The target is a DNA-binding response regulator from Actinomycetes, part of a two-component system with KdpD, and the sequence used here may be a single domain of it. The site combines several helical stretches with a loop rich in glycine and proline, and the binder is an antibody Fv.

Target sequence: MRRGTEVKLTPTEWHLVEALVRRAGTLVPGAQLLAEVWGPGYENQGNYLRVYFAQLRRKLEDVPSAPRHFITEPGLGYRFEP

Starting design: VH: EVQLQESGPSLVKPSQTLSLTCSVTGDSVSFHLWSWIRKFPGNKLEYMGYINFIGDLYYHPSLKSRISITRDTSKNQYYLQLNSVTTEDTATYYCASWDNFVWGAGTTVTVSS VL: DIVLTQSPATLSVTPGDSVSLSCRASQSVLSSLHWYQQKSHESPRLLIKYATELQSGIPSRFSGSGSGTDFTLSINSVETEDFGMYFCQQTLSAPVTFGGGTKLEIK

The predicted pose of the binder on its target:
């Protein structure tokens, strides 16, 4: 789909979005999401998720500092709200 | 619709290098994670390692000194190389798509003099 | 390493019975636990991913439940094509590990 707006996602960003959207509305623990997207061995790299969620919000949210879709539940995990 | 097929020798002598190819159709090896798994006689499964979409590697600690996983995106293939094999490396070797949870048909490799 | 313990080792049933297979993890794997079926001379086939998510193309008589350390695969009204080996796999923590399997066989 093309609307004159250019939004490019890296392969990592695409994997992350797909994993969250498949479970829209459901909280996904950060360690589980890390292992799913990057593979086992990454489950303790929480800073990766923080960086990538910031990037996704900048690319996909109207107001990145007040996200409506890419939600962090601190200490619990991450969620995509449709 | 993702399909994976292993190819390579069925017999390898001890101390040689085992080399296998996984040919992928229906998806690109540039995306997702691509795994090698083996099943020993007696039905024990061992996850050997993966190559992920950014080219990072994971190897099982018991294998890390002997294993290499690589890919060729132009051929849509990825590869297993296991050095210095012994008879304990006799197994059925599978390639597998991490994200699709699809396994290849498997290839049995016997290490024997 | 996270050890996955499957029980029972063998389950003998007649077609039409409903069964449950257990997989217990030595530490929490959250919901990163998957169930496979493997018939003789075939590669493993995914049934359930992430504890409860039924894979596309798998009959609805299969279902999964559990989280953390205790997981169950349920087959409602076993059919003749369901006989074979069933494995669980965890993918949360390296190294990735598999259960020892449960053989589902005709009584």
């Amino acid at each position: 789909m093309r609307r004159g707006t250019e939004v490019k996602l890296t392969p990592t960003e695409w994997h992350l979005v797909e994993a969250l959207v498949r479970r829209a509305g459901t909280l996904v623990p950060g360690a589980q999401l890390l292992a799913e997207v990057w593979g086992p061995g990454y489950e303790n790299q929480g800073n990766y998720l923080r960086v990538y969620f910031a990037q996704l919000r900048r690319k996909l949210e109207d107001v990145p500092s007040a996200p409506r879709h890419f939600i962090t539940e601190p200490g619990l995990g991450y969620r995509f709200e449709p | 619709e993702v399909q994976l097929q292993e190819s390579g020798p069925s017999l390898v002598k001890p101390s040689q290098t085992l080399s296998l190819t996984c040919s992928v159709t229906g998806d690109s090896v540039s995306f997702h994670l691509w795994s090698w798994i083996r099943k020993f006689p007696g039905n024990k499964l061992e996850y050997m390692g993966y190559i992920n979409f950014i080219g990072d590697l994971y190897y099982h600690p018991s294998l890390k000194s002997r294993i290499s996983i690589t890919r060729d995106t132009s051929k849509n293939q990825y590869y297993l190389q296991l050095n210095s094999v012994t008879t304990e490396d006799t197994a059925t070797y599978y390639c597998a798509s991490w994200d699709n949870f699809v396994w290849g048909a498997g290839t049995t490799v016997t290490v024997s003099s | 390493d996270i050890v996955l313990t499957q029980s029972p080792a063998t389950l003998s049933v007649t077609p039409g019975d409903s069964v449950s297979l257990s997989c217990r993890a030595s530490q929490s794997v959250l919901s990163s636990l998957h169930w496979y079926q493997q018939k003789s001379h075939e590669s493993p086939r995914l049934l359930i991913k992430y504890a409860t998510e039924l894979q596309s193309g798998i009959p609805s008589r299969f279902s999964g439940s559990g989280s953390g350390t205790d997981f169950t695969l349920s087959i409602n009204s076993v059919e003749t094509e369901d006989f074979g080996m069933y494995f669980c796999q965890q993918t949360l923590s390296a190294p990735v590990t598999f259960g020892g399997g449960t053989k589902l066989e005709i009584k």

Numbering is sequential along each chain; antibody residues are marked HC (heavy chain) or LC (light chain), and unmarked residues belong to the target. All structures and effects on binding are computed, and none has been checked by experiment.

At the start, HC Leu33, HC Tyr50, HC Asn52 and HC Trp98 gather around the stretch from Glu36 to Pro40, with LC Ala94 and LC Val96 also against the proline. HC Asp56 hydrogen-bonds to Tyr42. LC Leu30 and LC Leu92 cover Pro29, Ala31 and Gln32, while LC Tyr50 lies on Glu36 and LC Glu53 pairs with Arg22 and Arg23.

The first candidate, HC L33I, is predicted to bind about as well as the start, which remains the working design. Isoleucine rests against Trp38 as leucine does, so moving the branch point of this side chain seems to matter little.

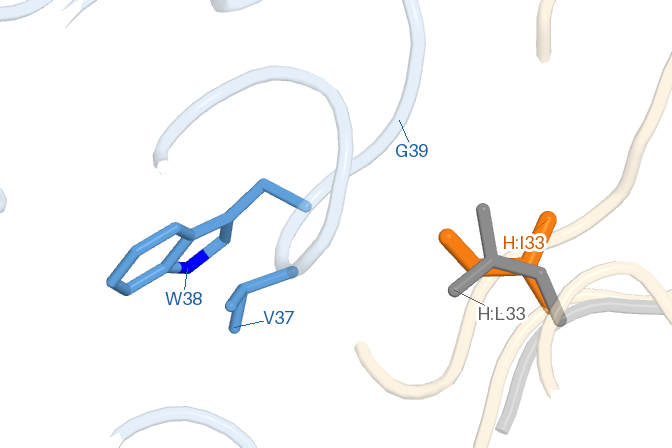
HC L33I near target Val37, Trp38 and Gly39, with the old side chain in gray, the new one in orange and target residues in blue. Dashes in these pictures mark polar contacts in a single prediction; a bond that most other predictions lack is treated as absent in the text.

HC N100R leaves predicted binding essentially unchanged and is not kept. Neither asparagine nor arginine makes a lasting contact from this CDR-H3 position, so the added charge apparently finds no partner.

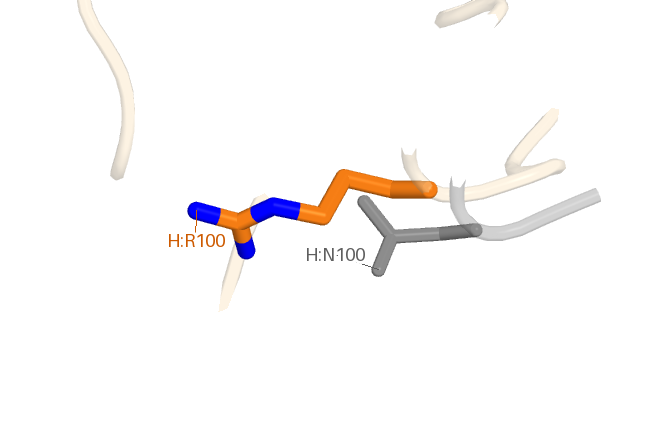
HC N100R, with no target residue near enough to be shown.

LC S32N/E53T/A94V is predicted to bind worse and is set aside. LC Asn32 settles against Gln32 and LC Val94 reaches Gly41 as well as Pro40, but LC Thr53 gives up the salt bridges to both arginines. Neighboring contacts with Pro29 and Gln32 also disappear. The lost charge pairing plausibly outweighs the added packing, though this candidate cannot separate the effects.

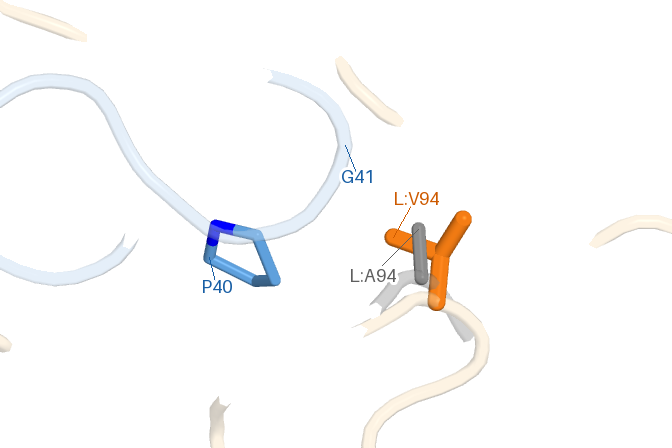
LC A94V beside target Pro40 and Gly41.

With LC L30Y/Y50D, the antibody is again predicted to bind worse, and the working design stands. LC Tyr30 keeps leucine's contacts with Pro29 and Gln32. LC Asp50 trades ring packing against Glu36 for salt bridges to Arg22 and Arg23, while LC Glu53 loses Arg23. The second carboxylate may be competing for partners already engaged.

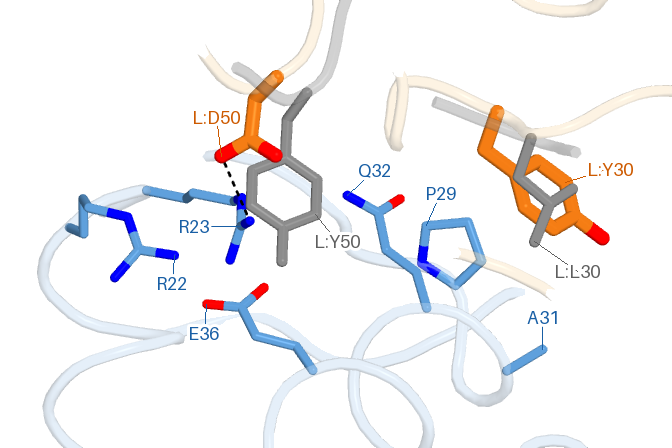
LC L30Y/Y50D with target Arg22, Arg23, Pro29, Gln32 and Glu36.

Combining HC L33F with LC K49R/L92I makes no appreciable difference to predicted binding, and none is retained. HC Phe33 spreads from Trp38 onto His15, Val37 and Gly39, and LC Arg49 leans on Arg22. However, LC Ile92 loses Ala31, and HC Tyr50 and HC Trp98 lose hydrogen bonds to the backbone of Pro40 and Glu36, respectively. Gains and losses may cancel.

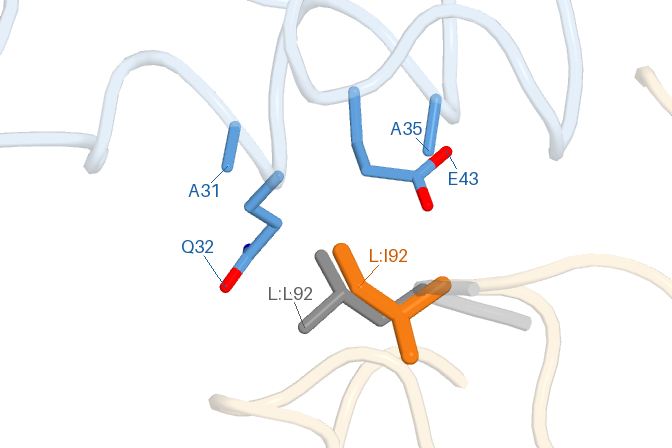
LC L92I among target Ala31, Gln32, Ala35 and Glu43.

HC F31E/H32L/W98F is predicted to bind better and becomes the working design. Two CDR-H1 positions that had no stable contact now meet the target, HC Glu31 at Pro11 and HC Leu32 at His15. In CDR-H3, HC Phe98 stays against Pro40 but cannot make tryptophan's hydrogen bond to the Glu36 backbone. The benefit could come from the wider footprint or the fit of the smaller ring; no single substitution can be credited.

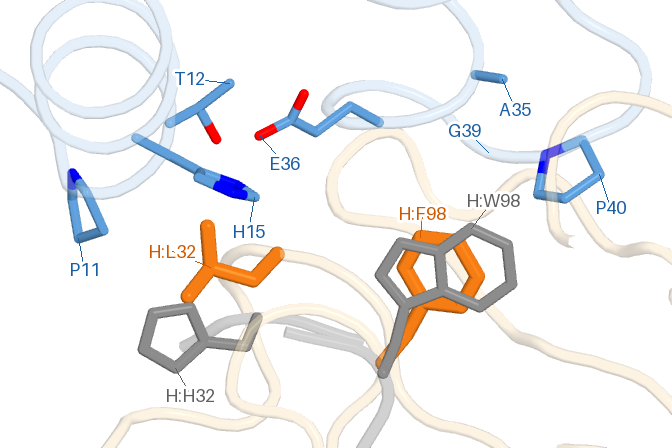
HC H32L/W98F with target Pro11, His15, Glu36 and Pro40.

Adding LC A94L gives a candidate predicted to bind better still, and it is carried forward. Alanine at this CDR-L3 position touches only Pro40, whereas leucine extends over Gly41. Glycine leaves the backbone accessible, and a longer nonpolar side chain may cover it well. The gain comes even though HC Asn52 lets go of the Trp38 backbone, HC Tyr50 of Gly39 and HC Phe53 of Thr12.

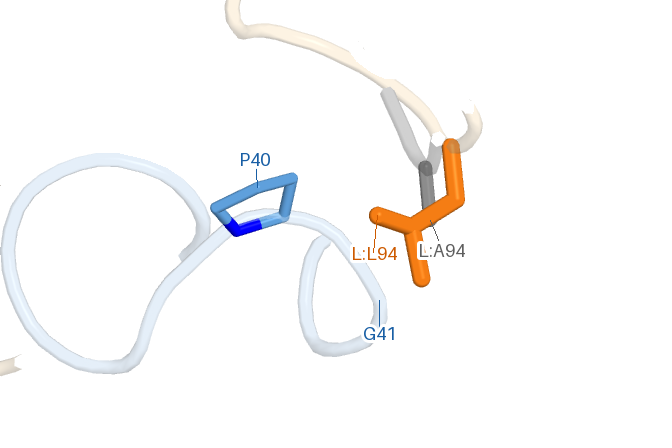
LC A94L beside target Pro40 and Gly41.

HC F53L with LC Y50F/L94M is predicted to bind worse than the new working design and is dropped. HC Leu53 touches Thr12 where phenylalanine lay on Trp38, and LC Met94 holds Pro40 but not Gly41. LC Phe50 keeps Glu36 and adds Arg23. Despite that and some contacts gained elsewhere, losing the ring against Trp38 or the cover over Gly41 may be the greater cost.

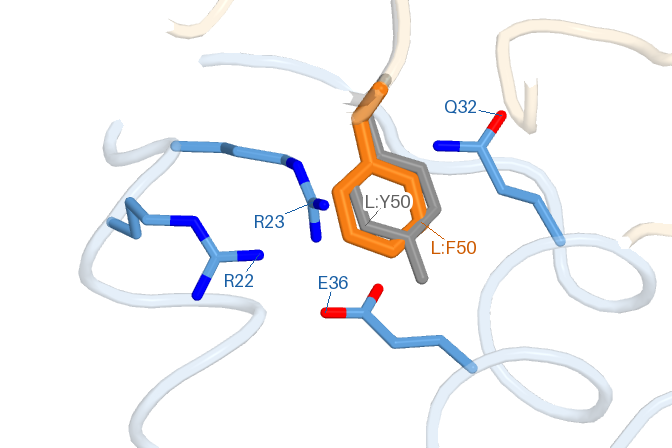
LC Y50F with target Arg22, Arg23, Gln32 and Glu36.

For LC L30F, predicted binding is about level with the working design, which stays as it is. The CDR-L1 ring adds Ala31 to leucine's contacts with Pro29 and Gln32, so there seems to be room for it, but little reward here.

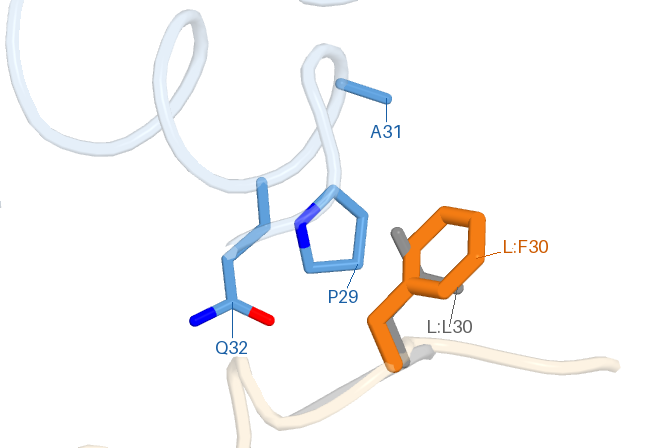
LC L30F against target Pro29, Ala31 and Gln32.

LC S31N is likewise neutral in the prediction and is left out. Serine and asparagine both make a backbone hydrogen bond to Gln32, an interaction that need not depend on the side chain.

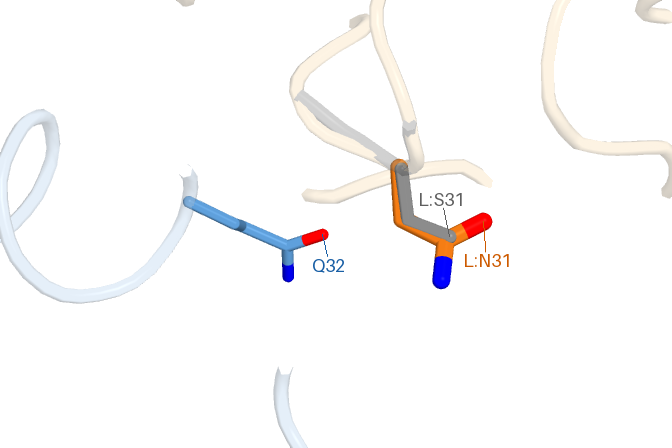
LC S31N next to target Gln32.

HC D99Q is predicted to bind no better and no worse, so aspartate stays. It only grazes His15 and Glu36, while glutamine hydrogen-bonds to the backbone of Glu36 and Val37. The contacts do not explain why these new bonds bring no benefit.

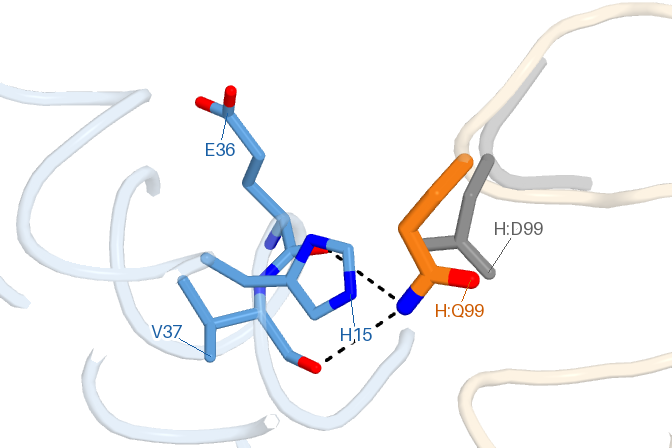
HC D99Q with target His15, Glu36 and Val37.

The candidate carrying HC Y50P/F53S/F98L is predicted to bind far worse and is discarded. HC Pro50 loses both tyrosine's packing against Pro40 and its hydrogen bond to that residue's backbone. HC Ser53 no longer reaches Trp38, although HC Leu98 still touches Pro40. Removing three aromatic rings probably dismantles the surface that cradles this loop, and proline may also distort CDR-H2.

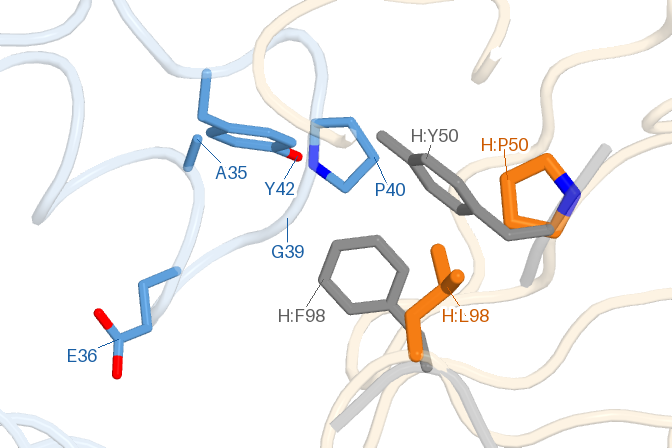
HC Y50P/F98L around target Glu36, Gly39, Pro40 and Tyr42.

HC N52L/D56V is predicted to bind worse and is not adopted. In the working design, both original CDR-H2 residues hydrogen-bond to Tyr42. Leucine offers only packing, valine hardly reaches it, and HC Phe53 slips off Trp38. This suggests that Tyr42 is better served with a polar partner than by nonpolar contact alone.

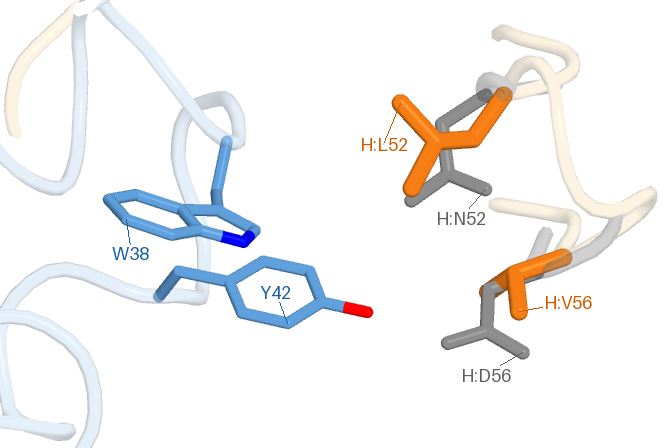
HC N52L/D56V beside target Trp38 and Tyr42.

Pairing HC F53Y with LC S31N/Y50I yields an antibody predicted to bind far worse, and it goes no further. The complex cannot be modeled reliably, so the fate of the old contacts with Trp38, Gln32 and Glu36 is unknown. Since LC S31N alone is neutral, suspicion falls on the other two substitutions or on the combination.

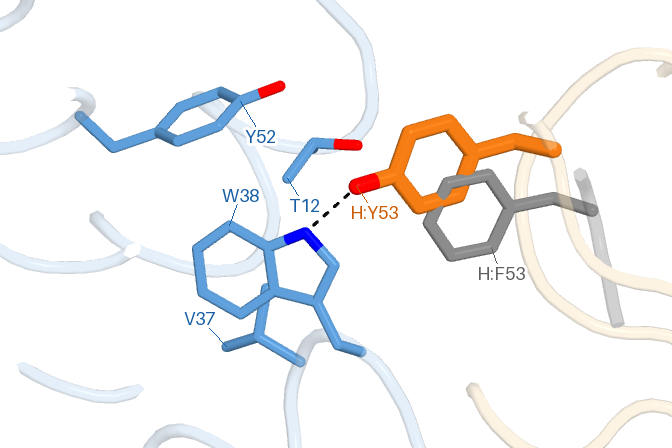
HC F53Y with target Thr12, Val37, Trp38 and Tyr52.

On its own, LC E53T is predicted to bind far worse, so glutamate is retained. The short, neutral threonine loses the salt bridges from CDR-L2 to Arg22 and Arg23 and finds nothing in their place. New packing elsewhere, including LC Tyr50 against Arg22, does not compensate. This is the clearest evidence that the arginine pair needs a negative charge here, and it supports the earlier reading of LC S32N/E53T/A94V.

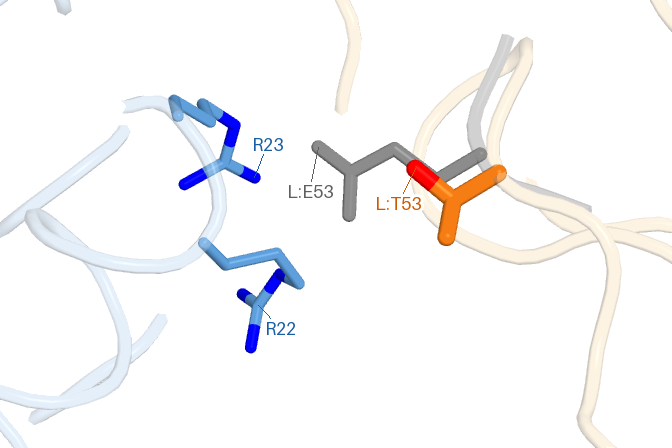
LC E53T facing target Arg22 and Arg23.

Predicted binding hardly moves with LC K49R, and the working design keeps its lysine. Arginine at this framework position adds packing against Arg22, but either residue puts a positive charge beside it, so any repulsion presumably remains.

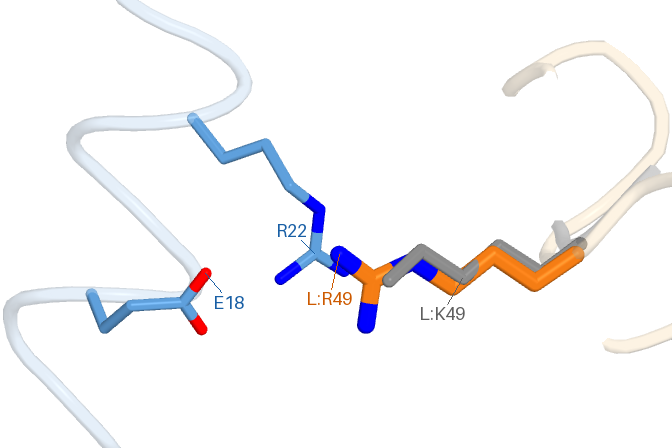
LC K49R near target Glu18 and Arg22.

HC N52Q together with LC L30F is predicted to bind better, and both enter the working design. Glutamine, one methylene longer than asparagine, exchanges the hydrogen bond to Tyr42 for one to the Trp38 backbone while lying against Tyr42. LC Phe30 again adds Ala31. Because LC L30F alone is neutral on the same background, the gain probably comes from the glutamine, by itself or in concert with the ring.

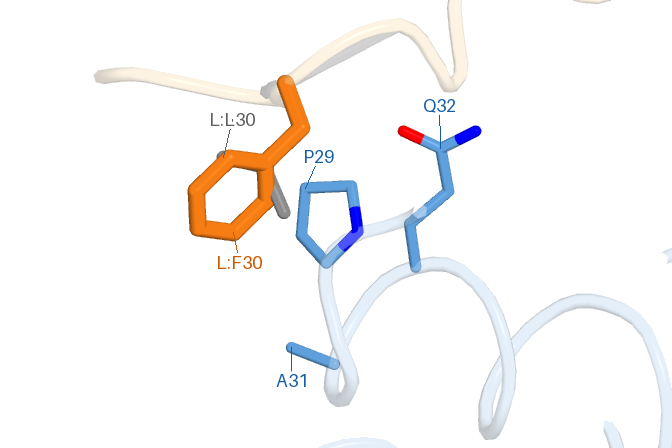
LC L30F with target Pro29, Ala31 and Gln32.

With HC L33Y/D56N and LC E53Q, the candidate is predicted to bind far worse and is rejected. HC Tyr33 makes fuller contact with Gly39 and Pro40 than leucine does, and HC Asn56 preserves the hydrogen bond to Tyr42. LC Gln53 touches and hydrogen-bonds to Arg22, but both salt bridges are gone. Given the result for LC E53T, the missing charge is the likeliest cause, although it is not isolated here.

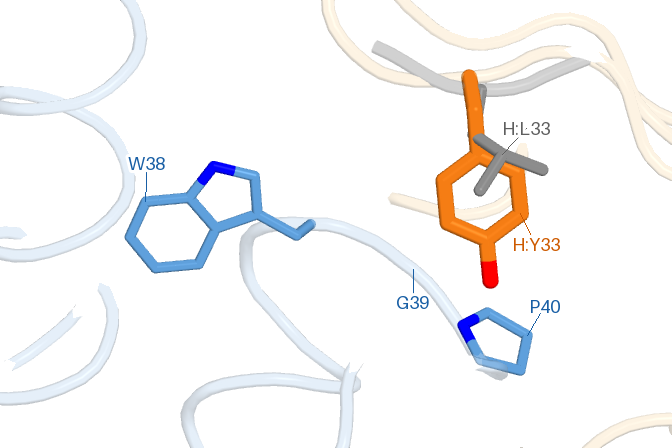
HC L33Y over target Trp38, Gly39 and Pro40.

The best design overall carries HC F31E/H32L/N52Q/W98F and LC L30F/A94L. It is predicted to bind far better than the start, and its interface is modeled with confidence.

Final design: VH: EVQLQESGPSLVKPSQTLSLTCSVTGDSVSELLWSWIRKFPGNKLEYMGYIQFIGDLYYHPSLKSRISITRDTSKNQYYLQLNSVTTEDTATYYCASFDNFVWGAGTTVTVSS VL: DIVLTQSPATLSVTPGDSVSLSCRASQSVFSSLHWYQQKSHESPRLLIKYATELQSGIPSRFSGSGSGTDFTLSINSVETEDFGMYFCQQTLSLPVTFGGGTKLEIK

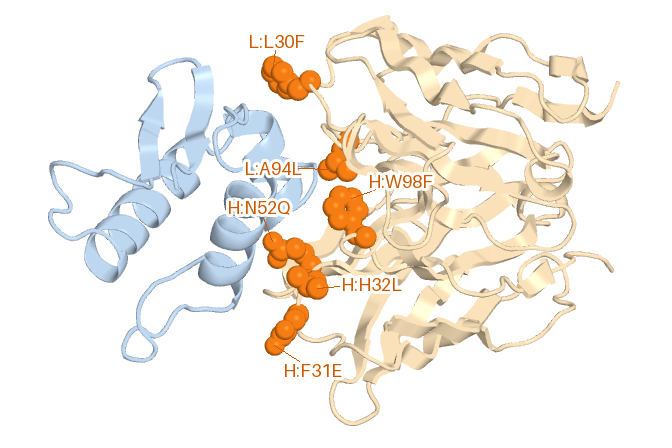
The final complex, with the target in pale blue, the antibody in pale orange and side chains that differ from the start as orange spheres.

For this target, the predictions most clearly favor a carboxylate at LC 53, facing Arg22 and Arg23. They also favor a nonpolar cradle for Trp38, Pro40 and Gly41, formed by aromatic rings at HC 50, HC 53 and HC 98, leucine at LC 94 and the unvaried LC Val96. Beside it they prefer polar side chains: glutamine at HC 52 to reach the Trp38 backbone, and a hydrogen-bonding partner for Tyr42 at HC 56. HC Glu31 and HC Leu32 belong to a favorable set with HC Phe98, though neither remains a steady contact in the final model. Tyrosine looks the safest choice at LC 50, against Glu36, but its replacements all come with other substitutions.

The changes to avoid, by these predictions, are neutralizing LC Glu53, stripping the heavy chain's aromatic cradle, and making HC 52 and HC 56 both nonpolar. Extra contacts from LC 30, LC 49 or HC 99 are tolerated, but alone they are not expected to strengthen binding.